The target is a DUF4038 domain-containing protein, with the sequence: MTFGKLDREGVTKYFQDRKEKGFNVVQVMVLHSLNVTNVYGDKALVNEDVSKPLTTAGNNFNNPQEYDYWDHVDYTLDVAQKNGIYVAMVPVWGTNVSKGNKVSKEQAQQYAQFLADRYKNRTNII

The starting minibinder is: MSEAELIRMALELIRQYMENGEELDDDESAEELSREIPEKGKENGYSVKTNLIAVSPDEDGEKMYLLELAISQ

The two are predicted to dock like this:
């Protein structure tokens, strides 16, 4: 699953269909590019810098100022868990990032730490 | 081996192909993984079905494979 192309209803339908077909592990690509936006127009990063995830306080979907890219990642992971599906996260599509030297080792380490801190208490992420 | 441990082993096999500069974007590597993961599952008492989805996340014509697994005992 390439994250960001599905709205909430699309995410729900996707995981329900996977569950119905007996799938219980799904890889999810979190960042397919450094300039990615999701279906709601939310940017994932400040200045295309993986060390600077663009987060806002709150996660209320009914308030567009609160519902950011990472809140939609959270929702996606919540839906997977409700359907008994383990998520294997692909943090970023590495081919263009590593070959282009667009991400320093320090930036990659900070991004990995952000993901680890945000998702450390979720039991269905591997 | 637990289900979670099997899943981690499967993902490690995929990661090794990716980090070794292999063509994660080529059909032969994807087909080999489709065989290896179920074989490892069977060796550990699990039935594993794989589904590999080719995706093209950007416009430079490169693709990669994303994995879905159905694991049962």

Every structure and every effect on binding described here is computed rather than measured.

Rank the variant with A4L, L11M and L69Y against the starting design: which is predicted to bind more strongly?

The variant appears stronger in the prediction, and becomes the reference for further substitutions. On the binder's first helix, L4 reaches target Y86, where alanine had no steady contact, and neighbouring E3 also engages that ring. M11 keeps target I126 and trades target A88 for V25. On the binder's second strand, Y69 retains leucine's backbone hydrogen bonds to target N24 and V25. Fuller hydrophobic packing may explain the gain, though no single substitution can be credited.

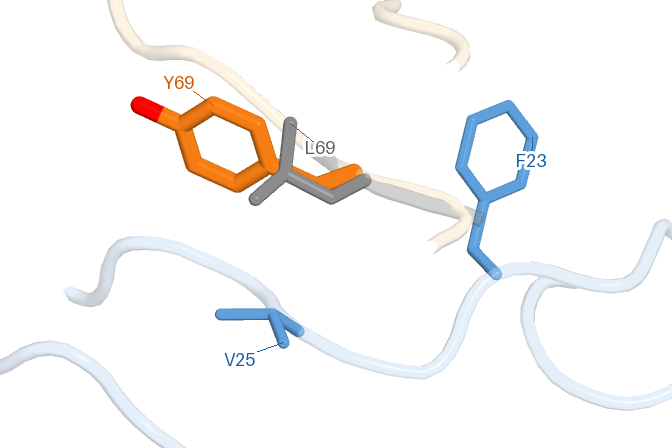
L69Y beside target F23 and V25, with the old side chain in gray, the new one in orange and target residues in blue. In every panel, a dashed line is a polar contact in that particular model; a bond that most other predictions lack is treated as absent in the text.

What would you expect if L4D, I7Y and L66M were applied to the reference?

Expect far weaker binding. D4 gives up the packing against target Y86, while Y7 keeps Y86 but loses isoleucine's contacts with target V25 and I126. M66 adds target V28 to its neighbours. A charge and a bulky ring probably fit this hydrophobic face of the helix poorly.

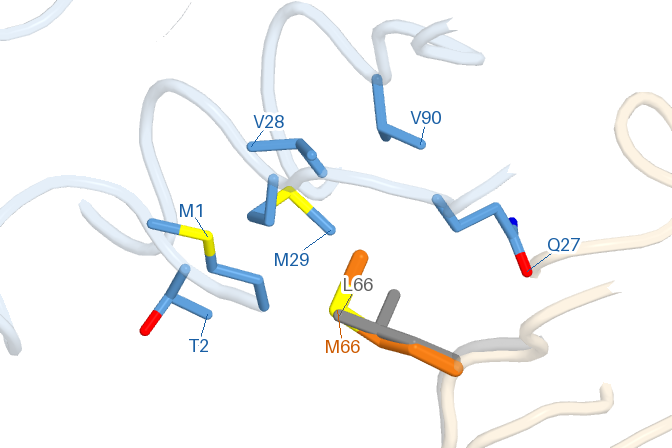
L66M among target M1, Q27, V28 and M29.

If I introduce M11R, K63I and E68D, does predicted binding go down?

Yes, it drops sharply. R11 hydrogen-bonds to the target backbone but loses methionine's packing against target V25, and I63 loses a marginal contact with target W93. D68 retains glutamate's bonds to target Y14 and R18. Placing arginine in a hydrophobic patch may be costly, as may aspartate's shorter reach.

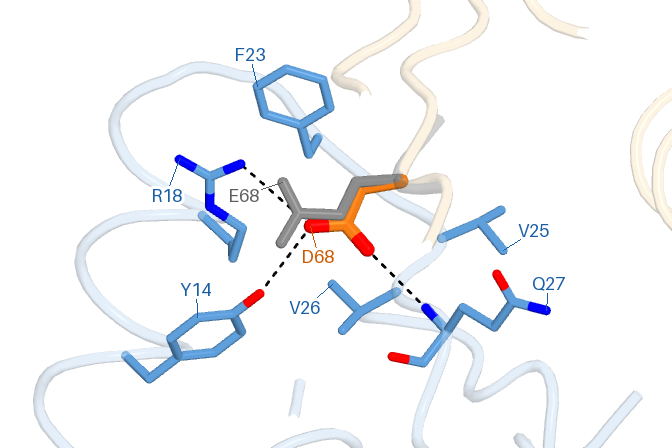
E68D with target Y14, R18, F23 and V26.

Which ranks higher in predicted binding, the reference or a variant with M64Y, L66I and E68K?

The reference, by a wide margin. The variant cannot be placed reliably on the target, so its contacts are unknown. In the reference, all three positions face the target from the second strand, and E68 forms a salt bridge with target R18. Reversing that charge is a plausible cause.

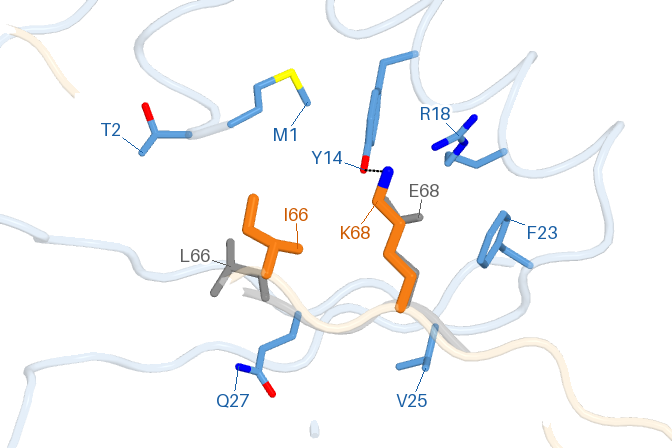
E68K and L66I with target M1, Y14, R18 and Q27.

What would you expect from M11Q, E23W and L66K?

Much weaker binding is predicted. Q11 loses target V25, and W23, in a binder loop, loses glutamate's hydrogen bonds to target T95. K66 finds hydrogen bonds to target Y14 and Q27 but abandons leucine's packing against target M1 and M29. The new polar contacts seem a poor exchange for hydrophobic ones.

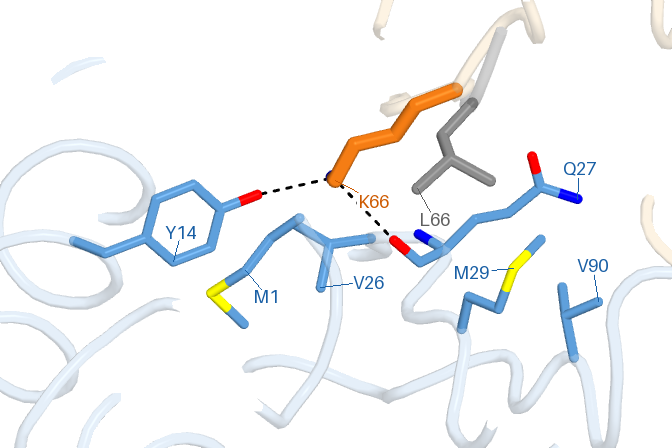
L66K with target M1, Y14, Q27 and M29.

So if I introduce L4G, D25S and E62S, does modelled binding go down?

No, it holds about steady, and the reference stays. G4 only grazes target Y86, while the serines replace loop residues that hardly reached the target. Binder R8 gains hydrogen bonds to the backbone of target T123 and I125, which may offset the lost leucine packing.

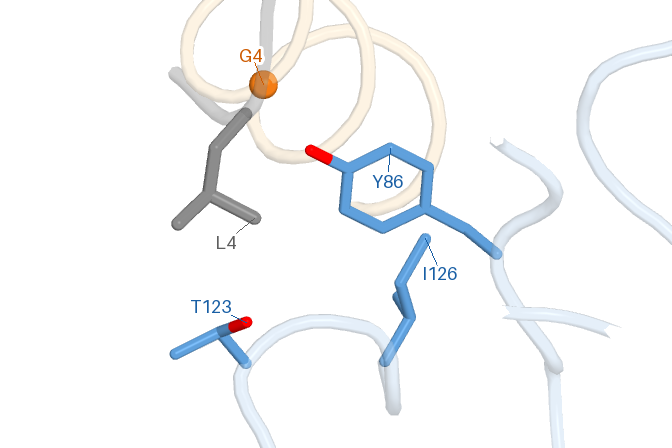
L4G near target Y86, T123 and I126.

Rank L4M, E62V and E68Y together against the reference: which has the stronger computed binding?

The reference does. M4 still rests against target Y86, and V62 loses only faint contacts. Y68 keeps a hydrogen bond to target Y14 and lies against target R18, F23 and V26, but cannot form the salt bridge. A large neutral ring may suit this partly charged site less well than glutamate.

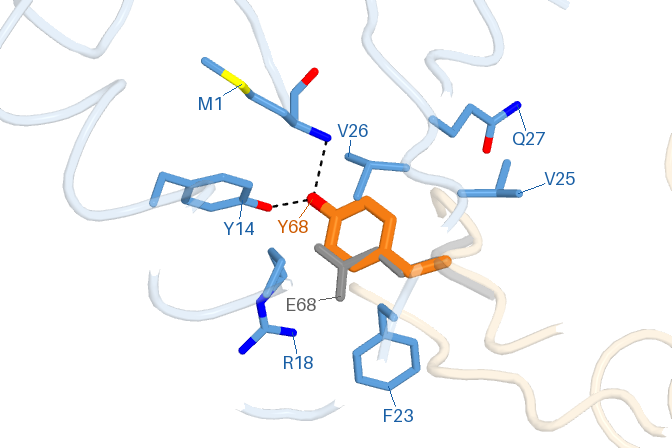
E68Y among target M1, Y14, R18, F23 and V26.

What would you expect if the binder carried E23P, E62N and E68Q?

Expect roughly unchanged binding, so these are not carried forward. P23 loses the hydrogen bonds to target T95, and N62 remains at the fringe. Q68, about as long as glutamate, hydrogen-bonds to both target Y14 and R18 and still packs against F23 and V26. This suggests that reach and hydrogen bonding can stand in for the negative charge.

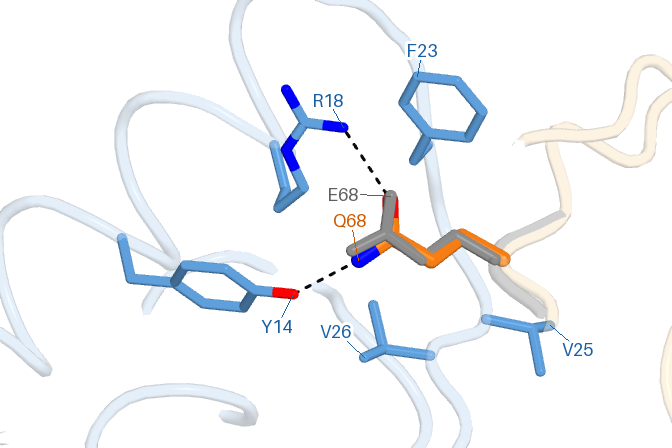
E68Q with target Y14, R18, F23 and V26.

Does predicted binding fall with N51D, M64Y and L67Q?

Yes, it falls. D51, on the binder's first strand, gains a salt bridge to target R18, while binder E68 stops packing against that arginine. Y64 keeps target M29 and W93, and Q67 keeps the backbone pairing with target Q27. The two acids may compete, but the contacts offer no clear explanation.

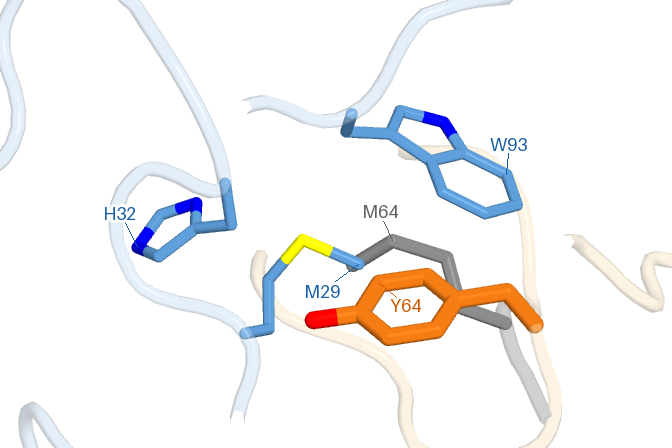
M64Y with target M29, H32 and W93.

Set R15Q, L24Y and M64S against the reference: which design is predicted to bind more strongly?

Neither; they look equivalent, and the reference is kept. Q15 loses arginine's hydrogen bond to the backbone of target I126, and binder Y24 makes no steady contact. S64 keeps target W93 but lets go of M29. Binder V55 now covers that methionine, perhaps compensating.

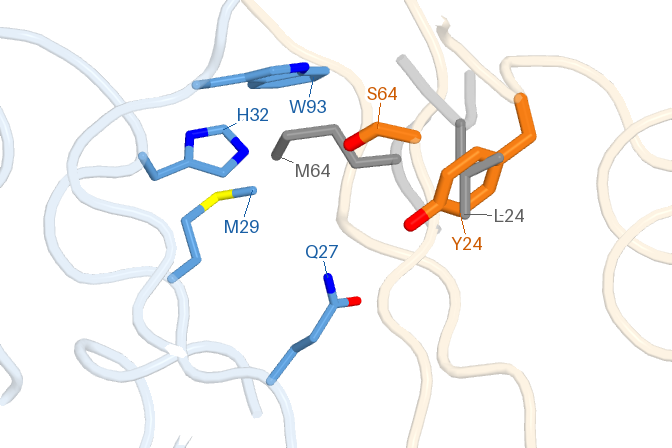
M64S and L24Y near target M29, H32 and W93.

What would you expect from combining R15W, E68Q and Y69L?

Expect weaker binding. W15 loses the bond to target I126, and Q68 again hydrogen-bonds to target Y14 and R18. Similar changes were tolerated earlier, which casts suspicion on Y69L. Leucine keeps tyrosine's direct contacts, but binder M11 leaves target V25 and binder E3 leaves target Y86, so the ring may help position the helix.

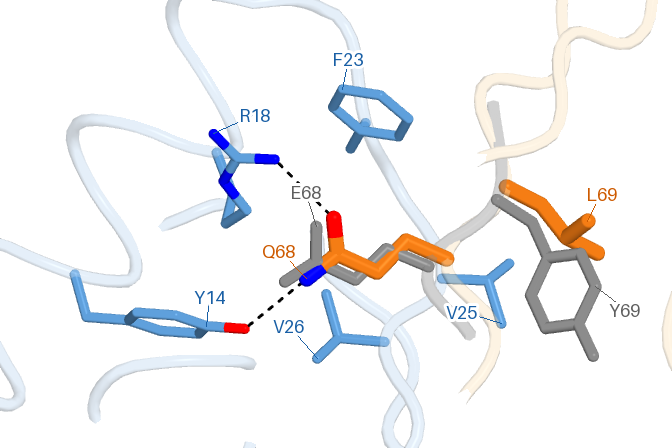
E68Q and Y69L with target Y14, R18, F23 and V25.

If I introduce N51R, D58E and Y65W, does computed binding go down?

No, it stays about level, and the reference is unchanged. R51 retains the packing against target F23, although its charge comes close to target R18 and K21. Neither E58 nor W65 has a steady target contact. Arginine's flexibility may soften the repulsion.

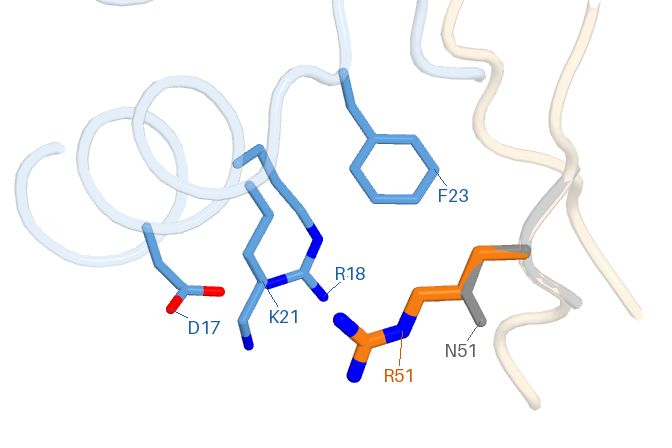
N51R beside target D17, R18, K21 and F23.

Rank a variant with R15E, L24A and Y69W against the reference: which does the prediction favor?

The reference is predicted to bind far more strongly. E15 loses the backbone bond to target I126, and A24 loses a slight touch on target W93. W69 preserves the strand pairing and extends to target Q27, while binder E3 loses target Y86. The larger ring may displace the helix, though the charge reversal at binder position 15 could also contribute.

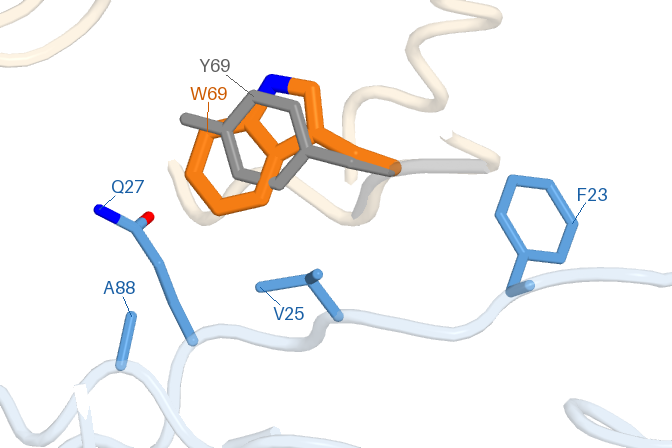
Y69W with target F23, V25, Q27 and A88.

What would you expect if E3V, R15M and E62K were applied?

Weaker binding is predicted. V3 cannot hydrogen-bond to target Y86 through its side chain and scarcely reaches it, and M15 loses the bond to target I126. K62 loses glutamate's faint contacts with target T95 and K99, possibly repelled by the latter. Several small polar losses may add up.

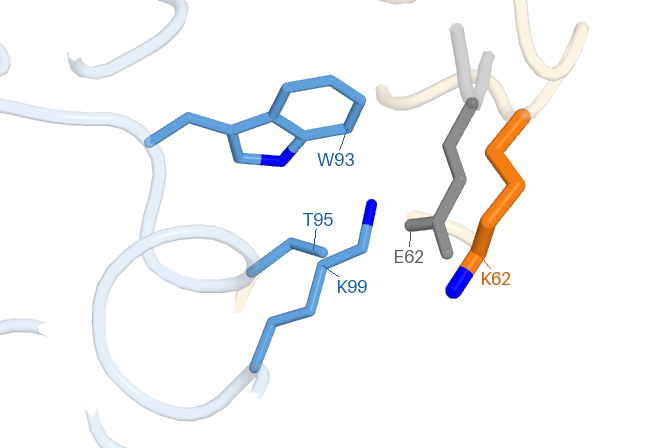
E62K near target W93, T95 and K99.

So if I introduce E23G, K49R and L67F, does predicted binding go down?

No, it goes up, and this variant becomes the reference. R49, on the first strand, hydrogen-bonds to the backbone of target K21, where lysine had no steady contact. F67 retains the backbone pairing with target Q27, G23 gives up target T95, and binder M64 gains target H32. Arginine's long reach and multiple donors offer a plausible explanation, but the three substitutions cannot be separated.

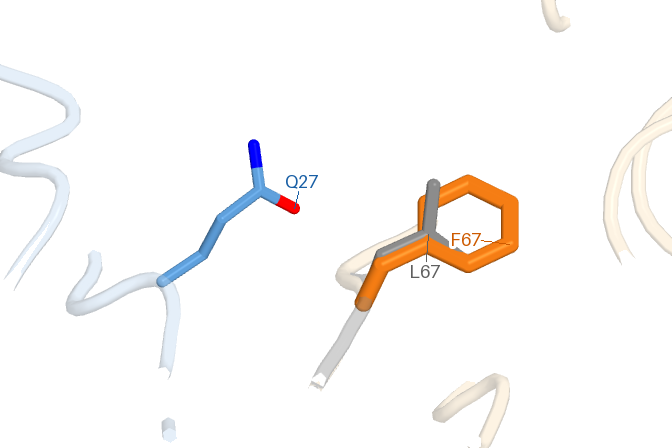
L67F beside target Q27.

Which has the stronger modelled binding, the new reference or its variant with L24H, S56F and Y69L?

The reference does. Binder position 24 stays out of contact, while F56 reaches from a loop to pack against target T2 and M29 and forms a backbone hydrogen bond to W93. With L69, however, binder M11 again leaves target V25 and binder E3 leaves target Y86. Those losses may outweigh the loop's gains.

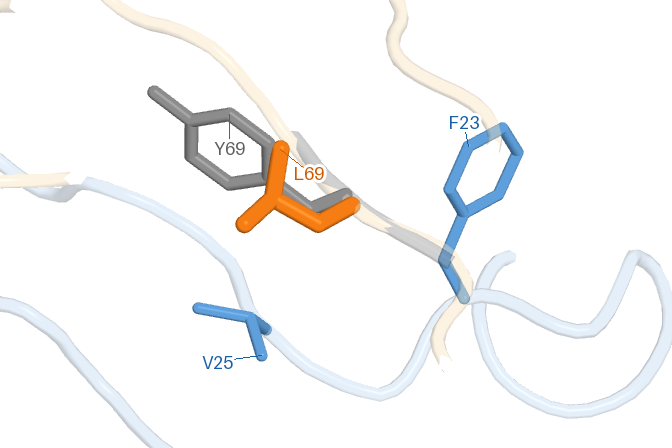
Y69L with target F23 and V25.

What would you expect from K42R, E68D and Y69L?

Expect weaker binding. Position 42, on the binder's second helix, has no steady target contact either way. D68 keeps the salt bridge to target R18 but here loses target Y14 and V26, consistent with its shorter reach. L69 comes with the same lost helix contacts as before, so either substitution, or both, could be responsible.

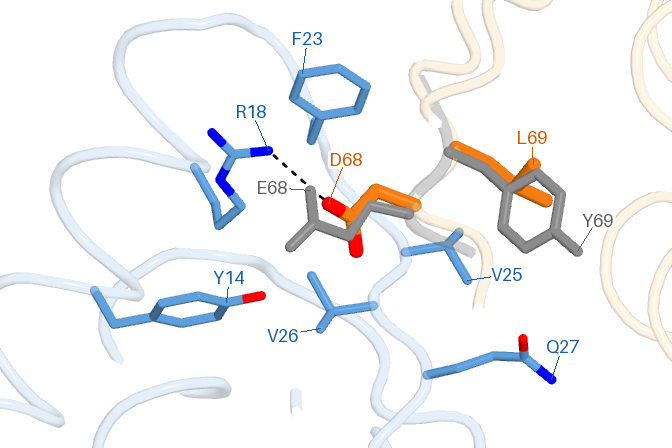
E68D and Y69L with target Y14, R18, V25 and V26.

Does computed binding drop with N51Q, E59R and E68K?

Yes, steeply. Q51 keeps target F23, and R59 merely brushes target H32 and S33. K68 still packs into glutamate's site, but loses the hydrogen bond to target Y14 and puts a positive charge beside target R18. Turning attraction into repulsion is the likeliest cause, in keeping with the earlier E68K variant.

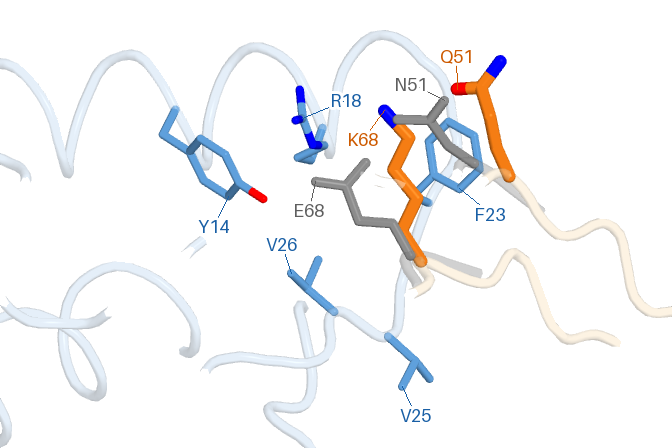
E68K and N51Q with target Y14, R18 and F23.

Rank L4Q, E59Q and Y69T together against the reference: which is predicted to bind more strongly?

The reference, by far. Q4 still lies against target Y86, and Q59 makes no steady contact. T69 keeps the backbone hydrogen bonds but no longer packs against target V25. Threonine is probably too small and polar to cover that surface, suggesting that strand pairing alone is insufficient.

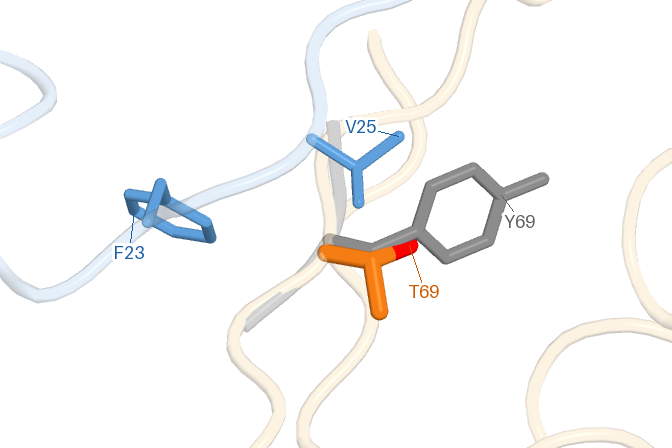
Y69T beside target F23 and V25.

The best design overall carries A4L, L11M, E23G, K49R, L67F and L69Y. It has a confidently modelled interface and is predicted to bind far more strongly than the starting design.

Its sequence is: MSELELIRMAMELIRQYMENGEGLDDDESAEELSREIPEKGKENGYSVRTNLIAVSPDEDGEKMYLFEYAISQ

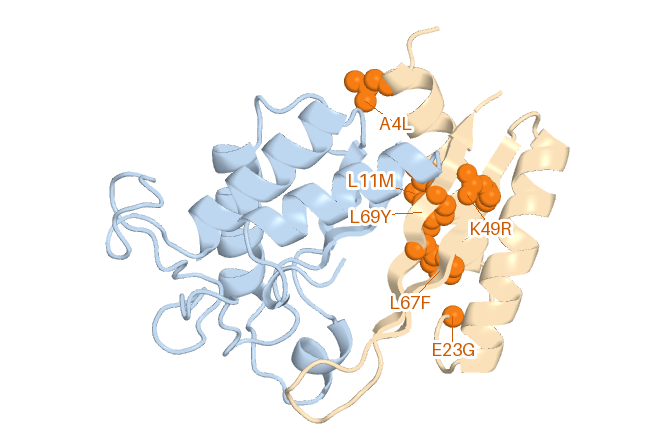
The whole final complex, with the target in pale blue, the binder in pale orange and side chains that differ from the start as orange spheres.

The predictions favor a binder whose second strand pairs with target N24, V25 and Q27 through the backbone of positions 67, 69 and 71. On that strand, they prefer glutamate at 68 to reach target Y14 and R18, with glutamine a possible alternative, and tyrosine at 69 over target V25. Leucine at 66 covers target M1 and M29, and methionine at 64 meets target M29, H32 and W93, although serine there is tolerated in one combination.

On the first helix, the favored face has hydrophobic L4, I7 and M11 against the patch formed by target V25, Y86 and I126, with E3 hydrogen-bonding at its edge. Arginine at binder position 49 adds a bond to the target backbone, and the binder's loops appear comparatively forgiving.

Since the substitutions come in groups, the cautions are inferences. The predictions argue most clearly against lysine at binder position 68 and against replacing Y69 with leucine, threonine or tryptophan. They also disfavor aspartate or tyrosine at 68, a bulky ring at 7, and charged side chains at the hydrophobic positions 4, 11 and 66.